Reading a minibinder's interface with tRNA-specific adenosine deaminase

The starting design is a 93-residue minibinder that lays its last strand between two strands of its target, tRNA-specific adenosine deaminase.

Target sequence: MREARKIIATGTNEREAKSDPTAHAEIVALRKAATDGWRLDNHTLVVTLEPCAMCAGAIAQARISKVIFGAWDEKAGAAGSVWDVLRDPRAIHRVEVESGVLQEECAALLSDFFRSGQ

Starting design: SRRLRIRLRLRLRARDENGELEPVEVEVDLEIDLDEEEAVEEVEVTSPDGSRTFSVLGFRVGNNILIIITDENGEVVGLVLIGPDNMVIILPQ

Binder residues 87 to 91 form backbone hydrogen bonds with target residues 8 to 11 on one side and 44 to 48 on the other, while neighbouring binder strands add mostly hydrophobic contacts. Nothing here is measured in a lab: every structure and every effect is a computed prediction. Each mutant is built from, and compared with, the best design so far, called the reference.

What happens with R11K/V88N/I90S? Binder Arg11 grazes target Gln103, Val88 nestles among target Ala25, Glu26, Ala29, Leu45 and Val47, and Ile90 lies against target Ile8, Ala29, Leu30, His43 and Leu45. This mutant is expected to be a far weaker binder, and it cannot be placed reliably on the target. Burying polar groups at 88 and 90 is the likely cause, though the edits are not separated.

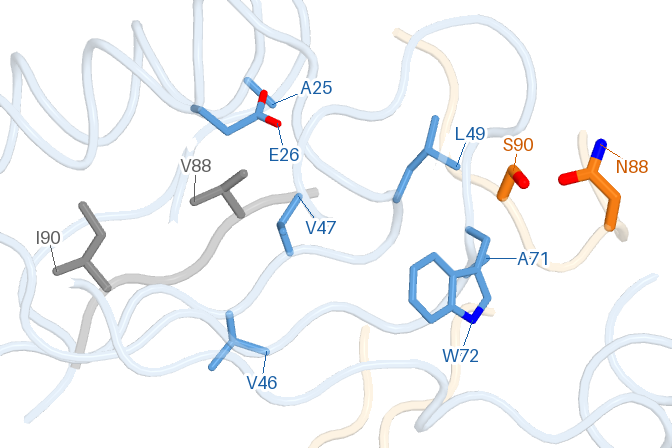
V88N and I90S, overlaid on the earlier pose near target Ala25, Glu26 and Val47, with old side chains gray, new ones orange and target residues blue. Dashes in these pictures mark polar contacts in a single prediction; the discussion ignores those that don't recur across predictions.

How does V88F fare, putting an aromatic ring where the binder's valine meets target Ala25, Ala29 and Val47? The edit is predicted to be strongly deleterious. No dependable pose emerges. Phenylalanine is hydrophobic too, so the pocket probably limits size.

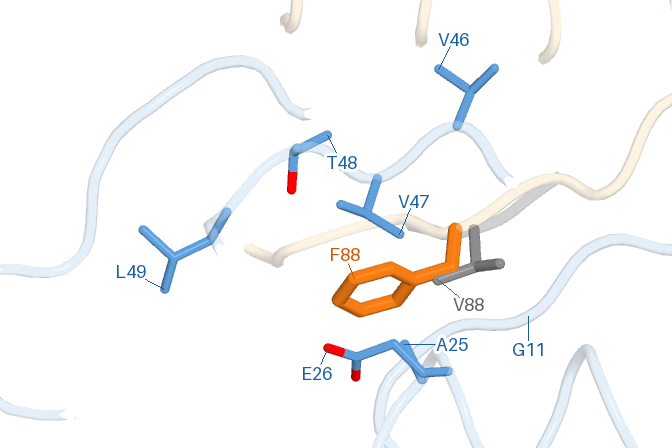
V88F among target Gly11, Ala25, Glu26 and Val47.

What about T70Y/N86F? Binder Thr70 just reaches target Arg2, and Asn86 hydrogen-bonds to target Thr48 and Leu49. The result is expected to be a weaker binder. Tyr70 finds no lasting partner, while Phe86 rests on target Leu49 without the hydrogen bonds, whose loss may explain the drop.

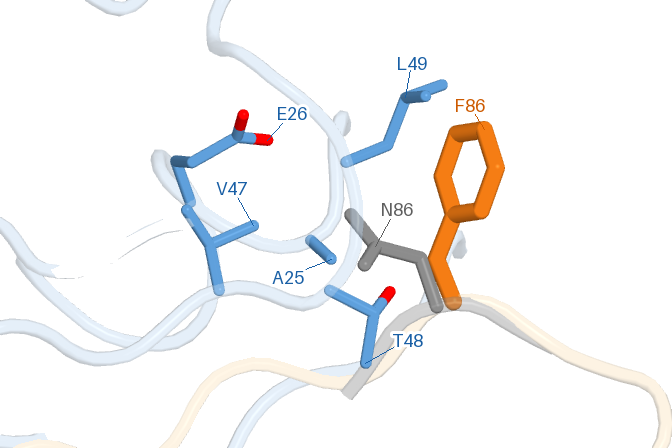
N86F beside target Thr48 and Leu49.

And if binder Thr70, at the fringe of target Arg2, changes alone, as T70F? This edit is predicted to be beneficial, and the mutant becomes the reference. Phe70 lies against target Arg5, and binder Glu44 gains a salt bridge to target Arg2. The ring plausibly offers arginine a broad surface that threonine cannot. Tyrosine came with a second edit, so the two rings cannot be compared directly.

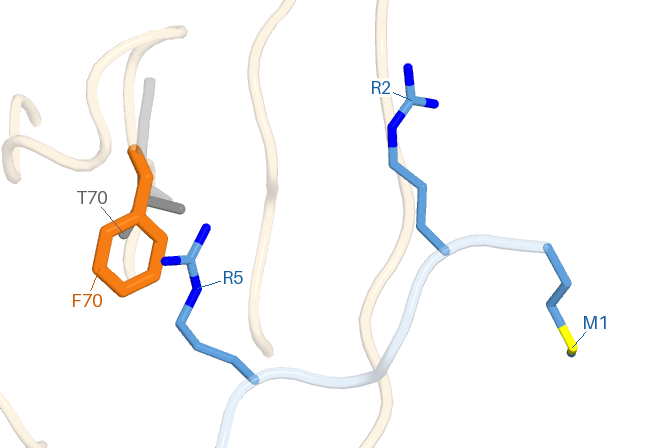
T70F with target Met1, Arg2 and Arg5.

What does L91Q do, where the binder's leucine touches target Ile7 and pairs with the backbone of target Thr44? It is predicted to be deleterious. Gln91 keeps the backbone bond, but both it and binder Val40 lose touch with target Ile7, and the binder's Glu44 salt bridge goes. New contacts at the binder's tail apparently cannot replace that hydrophobic cover.

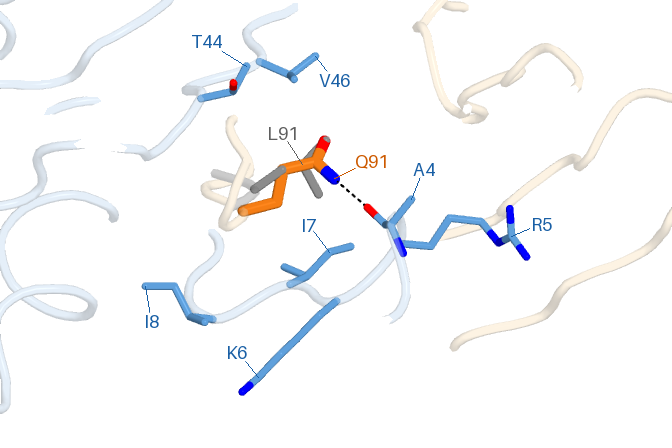
L91Q near target Ile7, Thr44 and Val46.

Where does E44T/F70T/P92H lead? Binder Glu44 pairs with target Arg2, Phe70 meets target Arg5, and Pro92 sits on target Lys6 and Ile8. The mutant is expected to be a much weaker binder. His92 adds a backbone bond to target Lys6, but the threonines largely abandon the arginines, and salt bridges to target Arg5 and Lys66 vanish. Undoing T70F probably accounts for part of the damage.

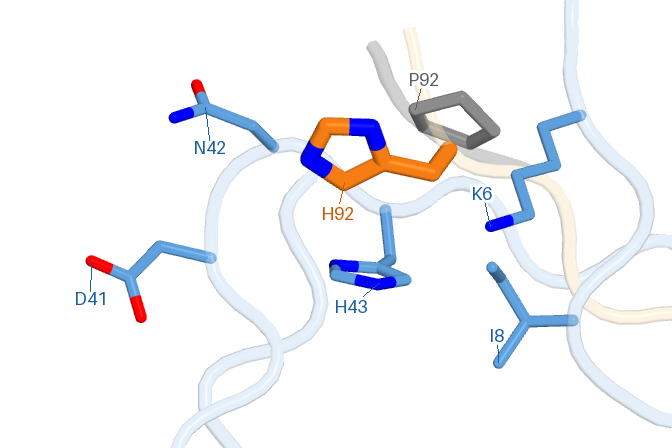
P92H near target Lys6, Ile8 and His43.

What would you expect from F59V/G74D, given that binder Phe59 leans on target Thr10 and Gly74 has no regular partner? The pair is predicted to be beneficial and is carried forward. Asp74 forms salt bridges with target Arg2 and Arg5, Val59 meets target Ile7, and binder Glu38 and Val61 take over at target Thr10. Charge pairing is an attractive explanation, but the repacking may also count.

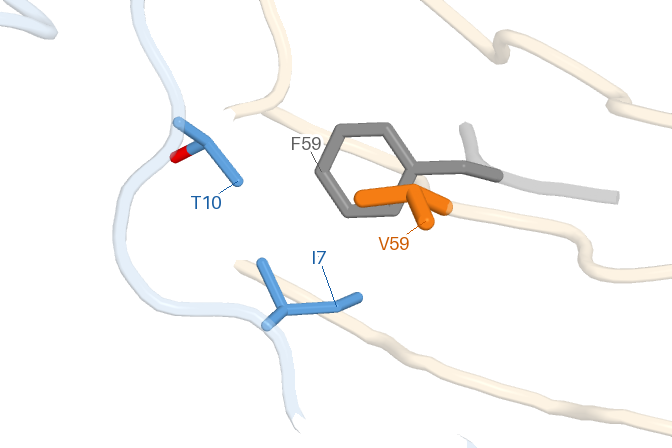
F59V with target Ile7 and Thr10.

How about E42I, when binder Glu42 touches target Ala4 and holds target Arg5 by a salt bridge and a hydrogen bond? It is predicted to be neutral, so the reference stands. Ile42 contacts target Met1, while binder Ser55 picks up a hydrogen bond to target Arg5, which may compensate.

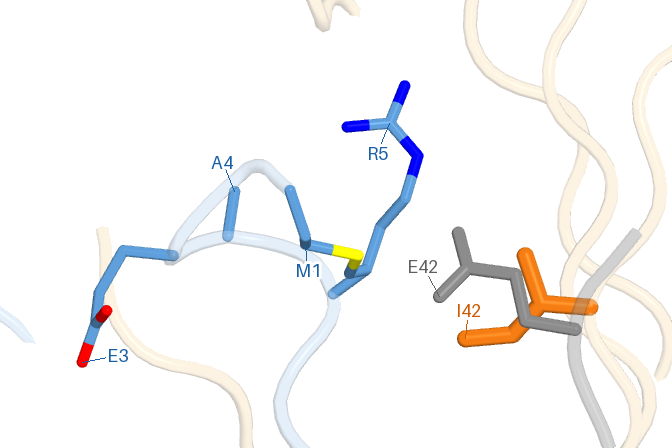
E42I near target Met1, Ala4 and Arg5.

Binder Leu57 rests against target Ile7, so what follows from L57Y? This mutant is expected to be a weaker binder. Tyr57 lies on target Arg5 instead, and binder Glu42 loses its bonds to that arginine. The larger side chain seems to leave a hydrophobic partner and disturb a polar network.

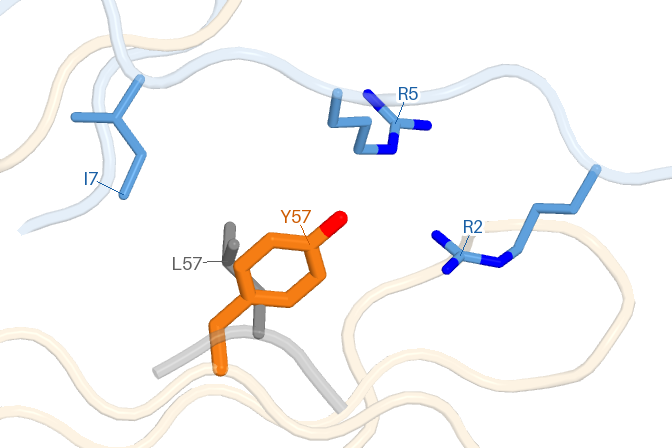
L57Y with target Arg2, Arg5 and Ile7.

Does L79I matter, where the binder's leucine covers target Val46, Val101 and Leu102? The swap is predicted to be neutral. Ile79 keeps the same partners, suggesting that this hydrophobic patch accepts either branching pattern.

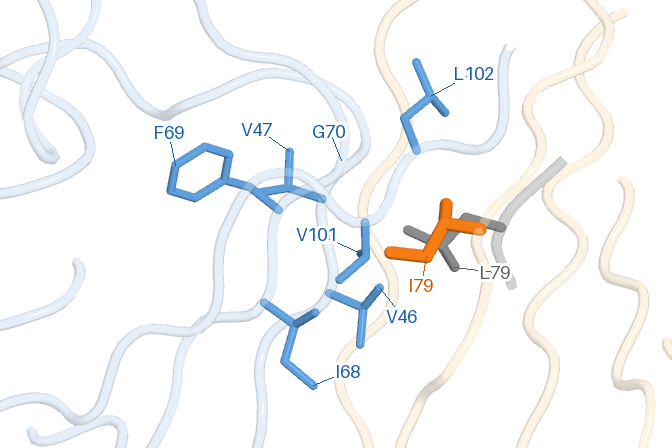
L79I among target Val46, Val101 and Leu102.

What comes of E38H/V80K/M87Q? Binder Glu38 hydrogen-bonds to target Thr10, Val80 brushes target Leu102, and Met87 touches target Thr12 while its backbone binds target Thr48. Together the edits are predicted to be strongly deleterious. His38 and Gln87 keep those hydrogen bonds, and Lys80 gains a salt bridge to target Glu105, but packing against target Ile7, Thr12 and Leu102 thins. Perhaps lysine suits this hydrophobic neighbourhood poorly, though no edit is isolated.

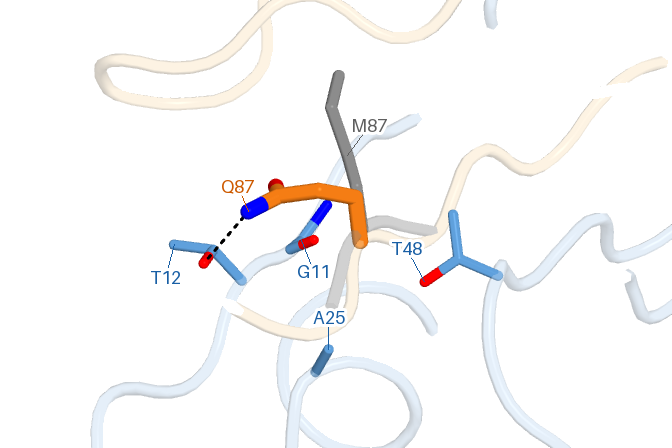
M87Q near target Thr12 and Thr48.

What of L10I, at a binder leucine that has no persistent target contact in the reference? It is predicted to be neutral. Ile10 reaches target Gln103, a contact that is probably too peripheral to count.

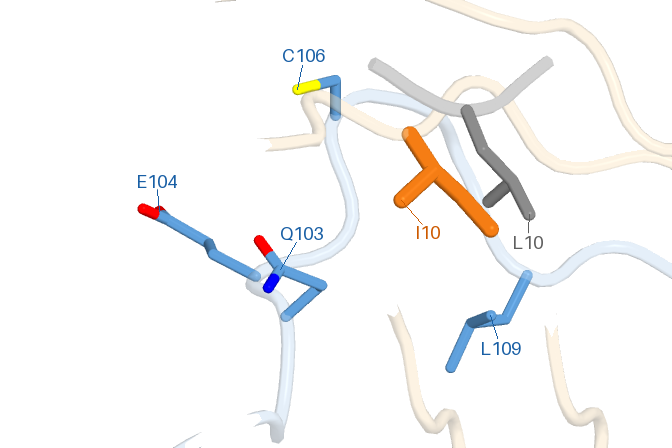
L10I near target Gln103 and Cys106.

How does F54L/M87A/P92E compare? Binder Phe54 has no settled target partner, Met87 touches target Thr12, and Pro92 meets target Lys6 and Ile8. The combination is predicted to be neutral and is not kept. Ala87 loses its side-chain contact but retains its backbone bonds, and Glu92 gains a salt bridge and a backbone bond to target Lys6. Gains and losses may cancel.

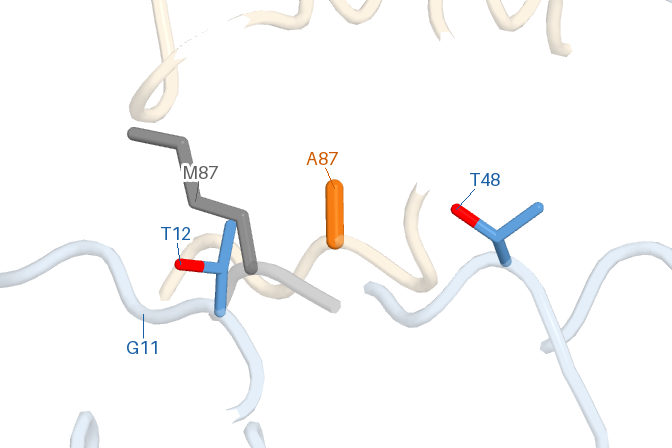
M87A with target Gly11, Thr12 and Thr48.

And L81H/P92E/Q93D? Binder Leu81 touches target Thr48, Pro92 sits on target Lys6 and Ile8, and Gln93 pairs with target Asn42. This mutant is expected to be a stronger binder and becomes the reference. His81 stays on target Thr48, Glu92 engages target Lys6 through both charge and backbone, and Asp93 adds hydrogen bonds to target His43 and Thr44. A better anchored tail is the likely reason, although the credit cannot be divided.

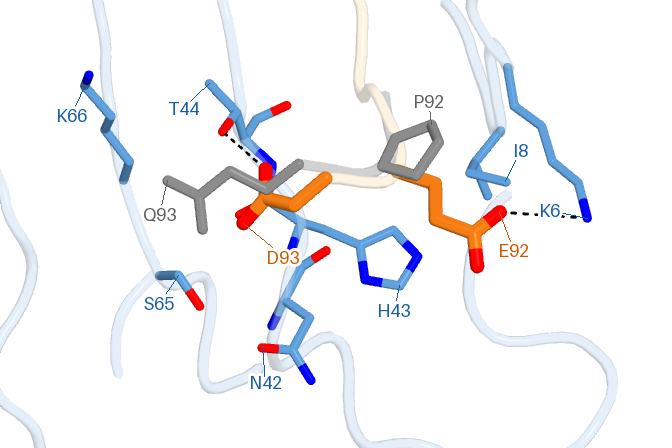
P92E and Q93D with target Lys6, Asn42, His43 and Thr44.

What does L8F/L57S/L91I bring, when binder Leu8 skims target Cys106 and Leu110, and binder Leu57 and Leu91 both contact target Ile7? The set is predicted to be deleterious. Phe8 settles on target Leu110, but neither Ser57 nor Ile91 holds target Ile7. Uncovering that residue plausibly outweighs the gain.

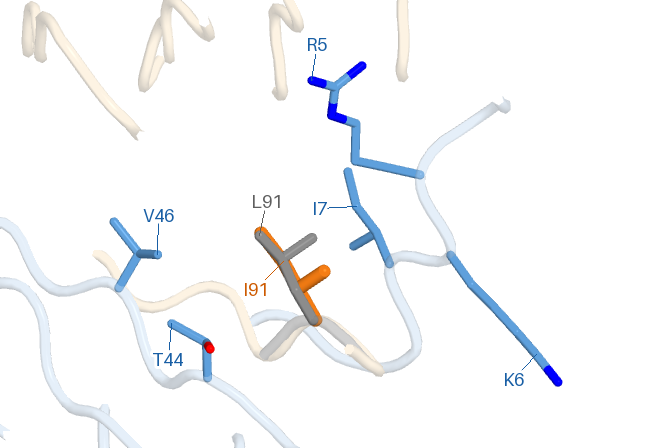
L91I near target Ile7, Thr44 and Val46.

Neither binder Ala14 nor Phe54 has a stable contact with the target, so what happens with A14V/F54P? The mutant is expected to be a weaker binder. The new residues make none either, leaving the result unexplained by contacts. Proline lacks a backbone amide hydrogen and may disrupt the binder's own sheet.

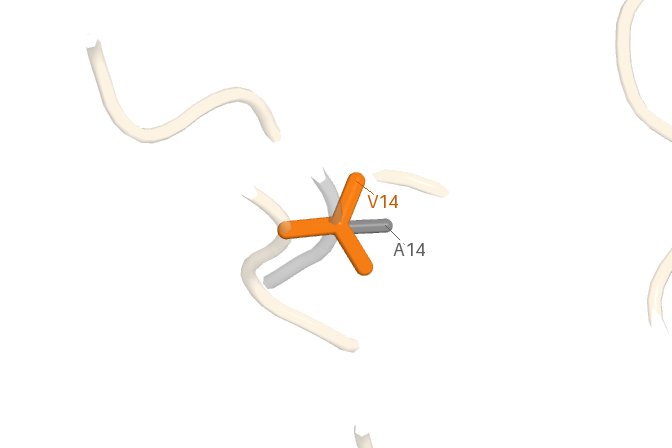
A14V, with no target residue close enough to draw.

What is your guess for L8P/I90T? Binder Leu8 lightly touches target Cys106 and Leu110, while Ile90 sits among target Ala9, Ala29, Leu30, His43 and Leu45. The pair is predicted to be deleterious. Pro8 meets target Cys106, and Thr90 keeps the strand pairing and adds a hydrogen bond, but packs only against target Ala33 and Leu45. An underfilled pocket, a proline within a strand, or both could be responsible.

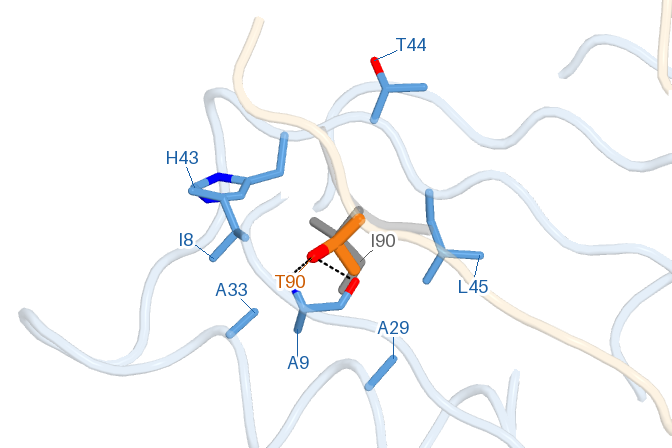
I90T among target Ala9, Ala29, Ala33 and Leu45.

What does a charge do in L34R, at a binder loop leucine that only grazes target Phe113? The edit is predicted to be neutral. Arg34 finds no consistent partner and presumably faces solvent.

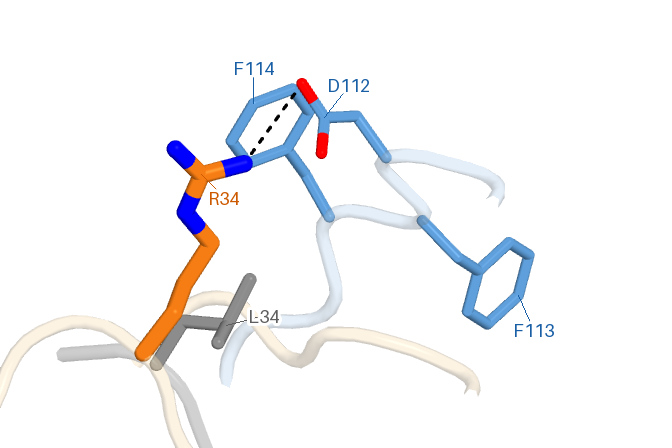
L34R near target Asp112, Phe113 and Phe114.

How does L8V fare, shortening the binder leucine at the edge of target Cys106 and Leu110? It is predicted to be neutral. Val8 falls out of contact, suggesting that the leucine's light touch contributes little.

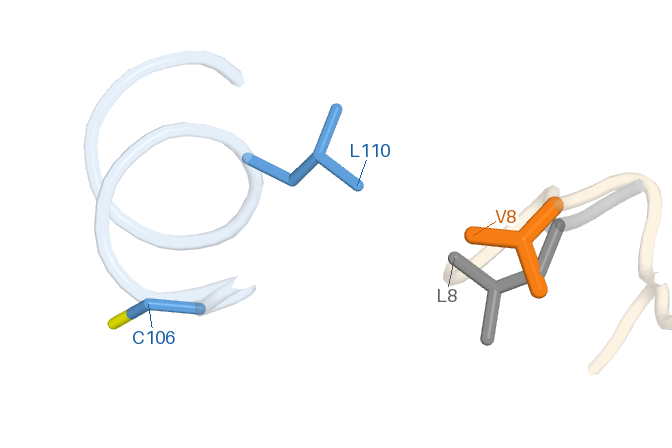
L8V with target Cys106 and Leu110.

The best design overall carries F59V/T70F/G74D/L81H/P92E/Q93D. Its interface is modelled with confidence, and it is expected to be a far stronger binder than the start.

Final design: SRRLRIRLRLRLRARDENGELEPVEVEVDLEIDLDEEEAVEEVEVTSPDGSRTFSVLGVRVGNNILIIIFDENDEVVGLVHIGPDNMVIILED

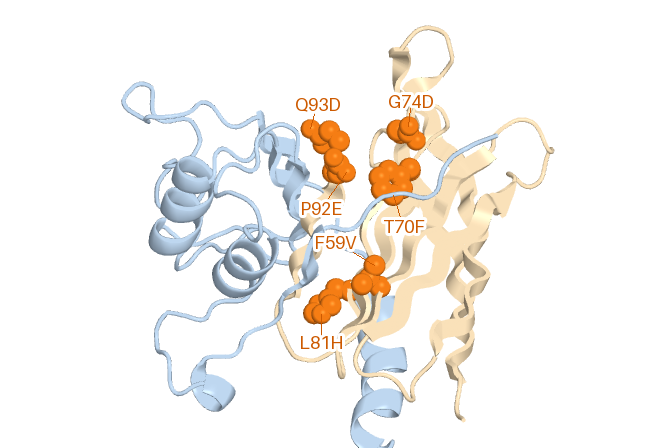
The final complex, with the target pale blue, the binder pale orange and side chains that differ from the start as orange spheres.

So what does this target want? The predictions favor a binder strand, residues 87 to 92, paired with target backbone on both sides. Its anchors are a compact valine at 88 and an isoleucine at 90, facing the pocket around target Ala29 and Leu45. They also favor leucines at binder 57 and 91 over target Ile7, and leucine or isoleucine at 79 against target Val46.

Around that core, the favored binder offers phenylalanine at 70 to target Arg5 and keeps a hydrogen-bonding asparagine at 86. Acidic residues at 74, 92 and 93 complement the target's Arg2, Arg5, Lys6 and the polar groups around its Thr44, though each is supported only alongside other edits. Binder positions 10, 34 and 42 appear tolerant. The predictions argue against bulk at 88, polar replacements at 57, 88, 90 or 91, probably proline within the binder's other strands, and giving up hydrophobic packing for a new salt bridge.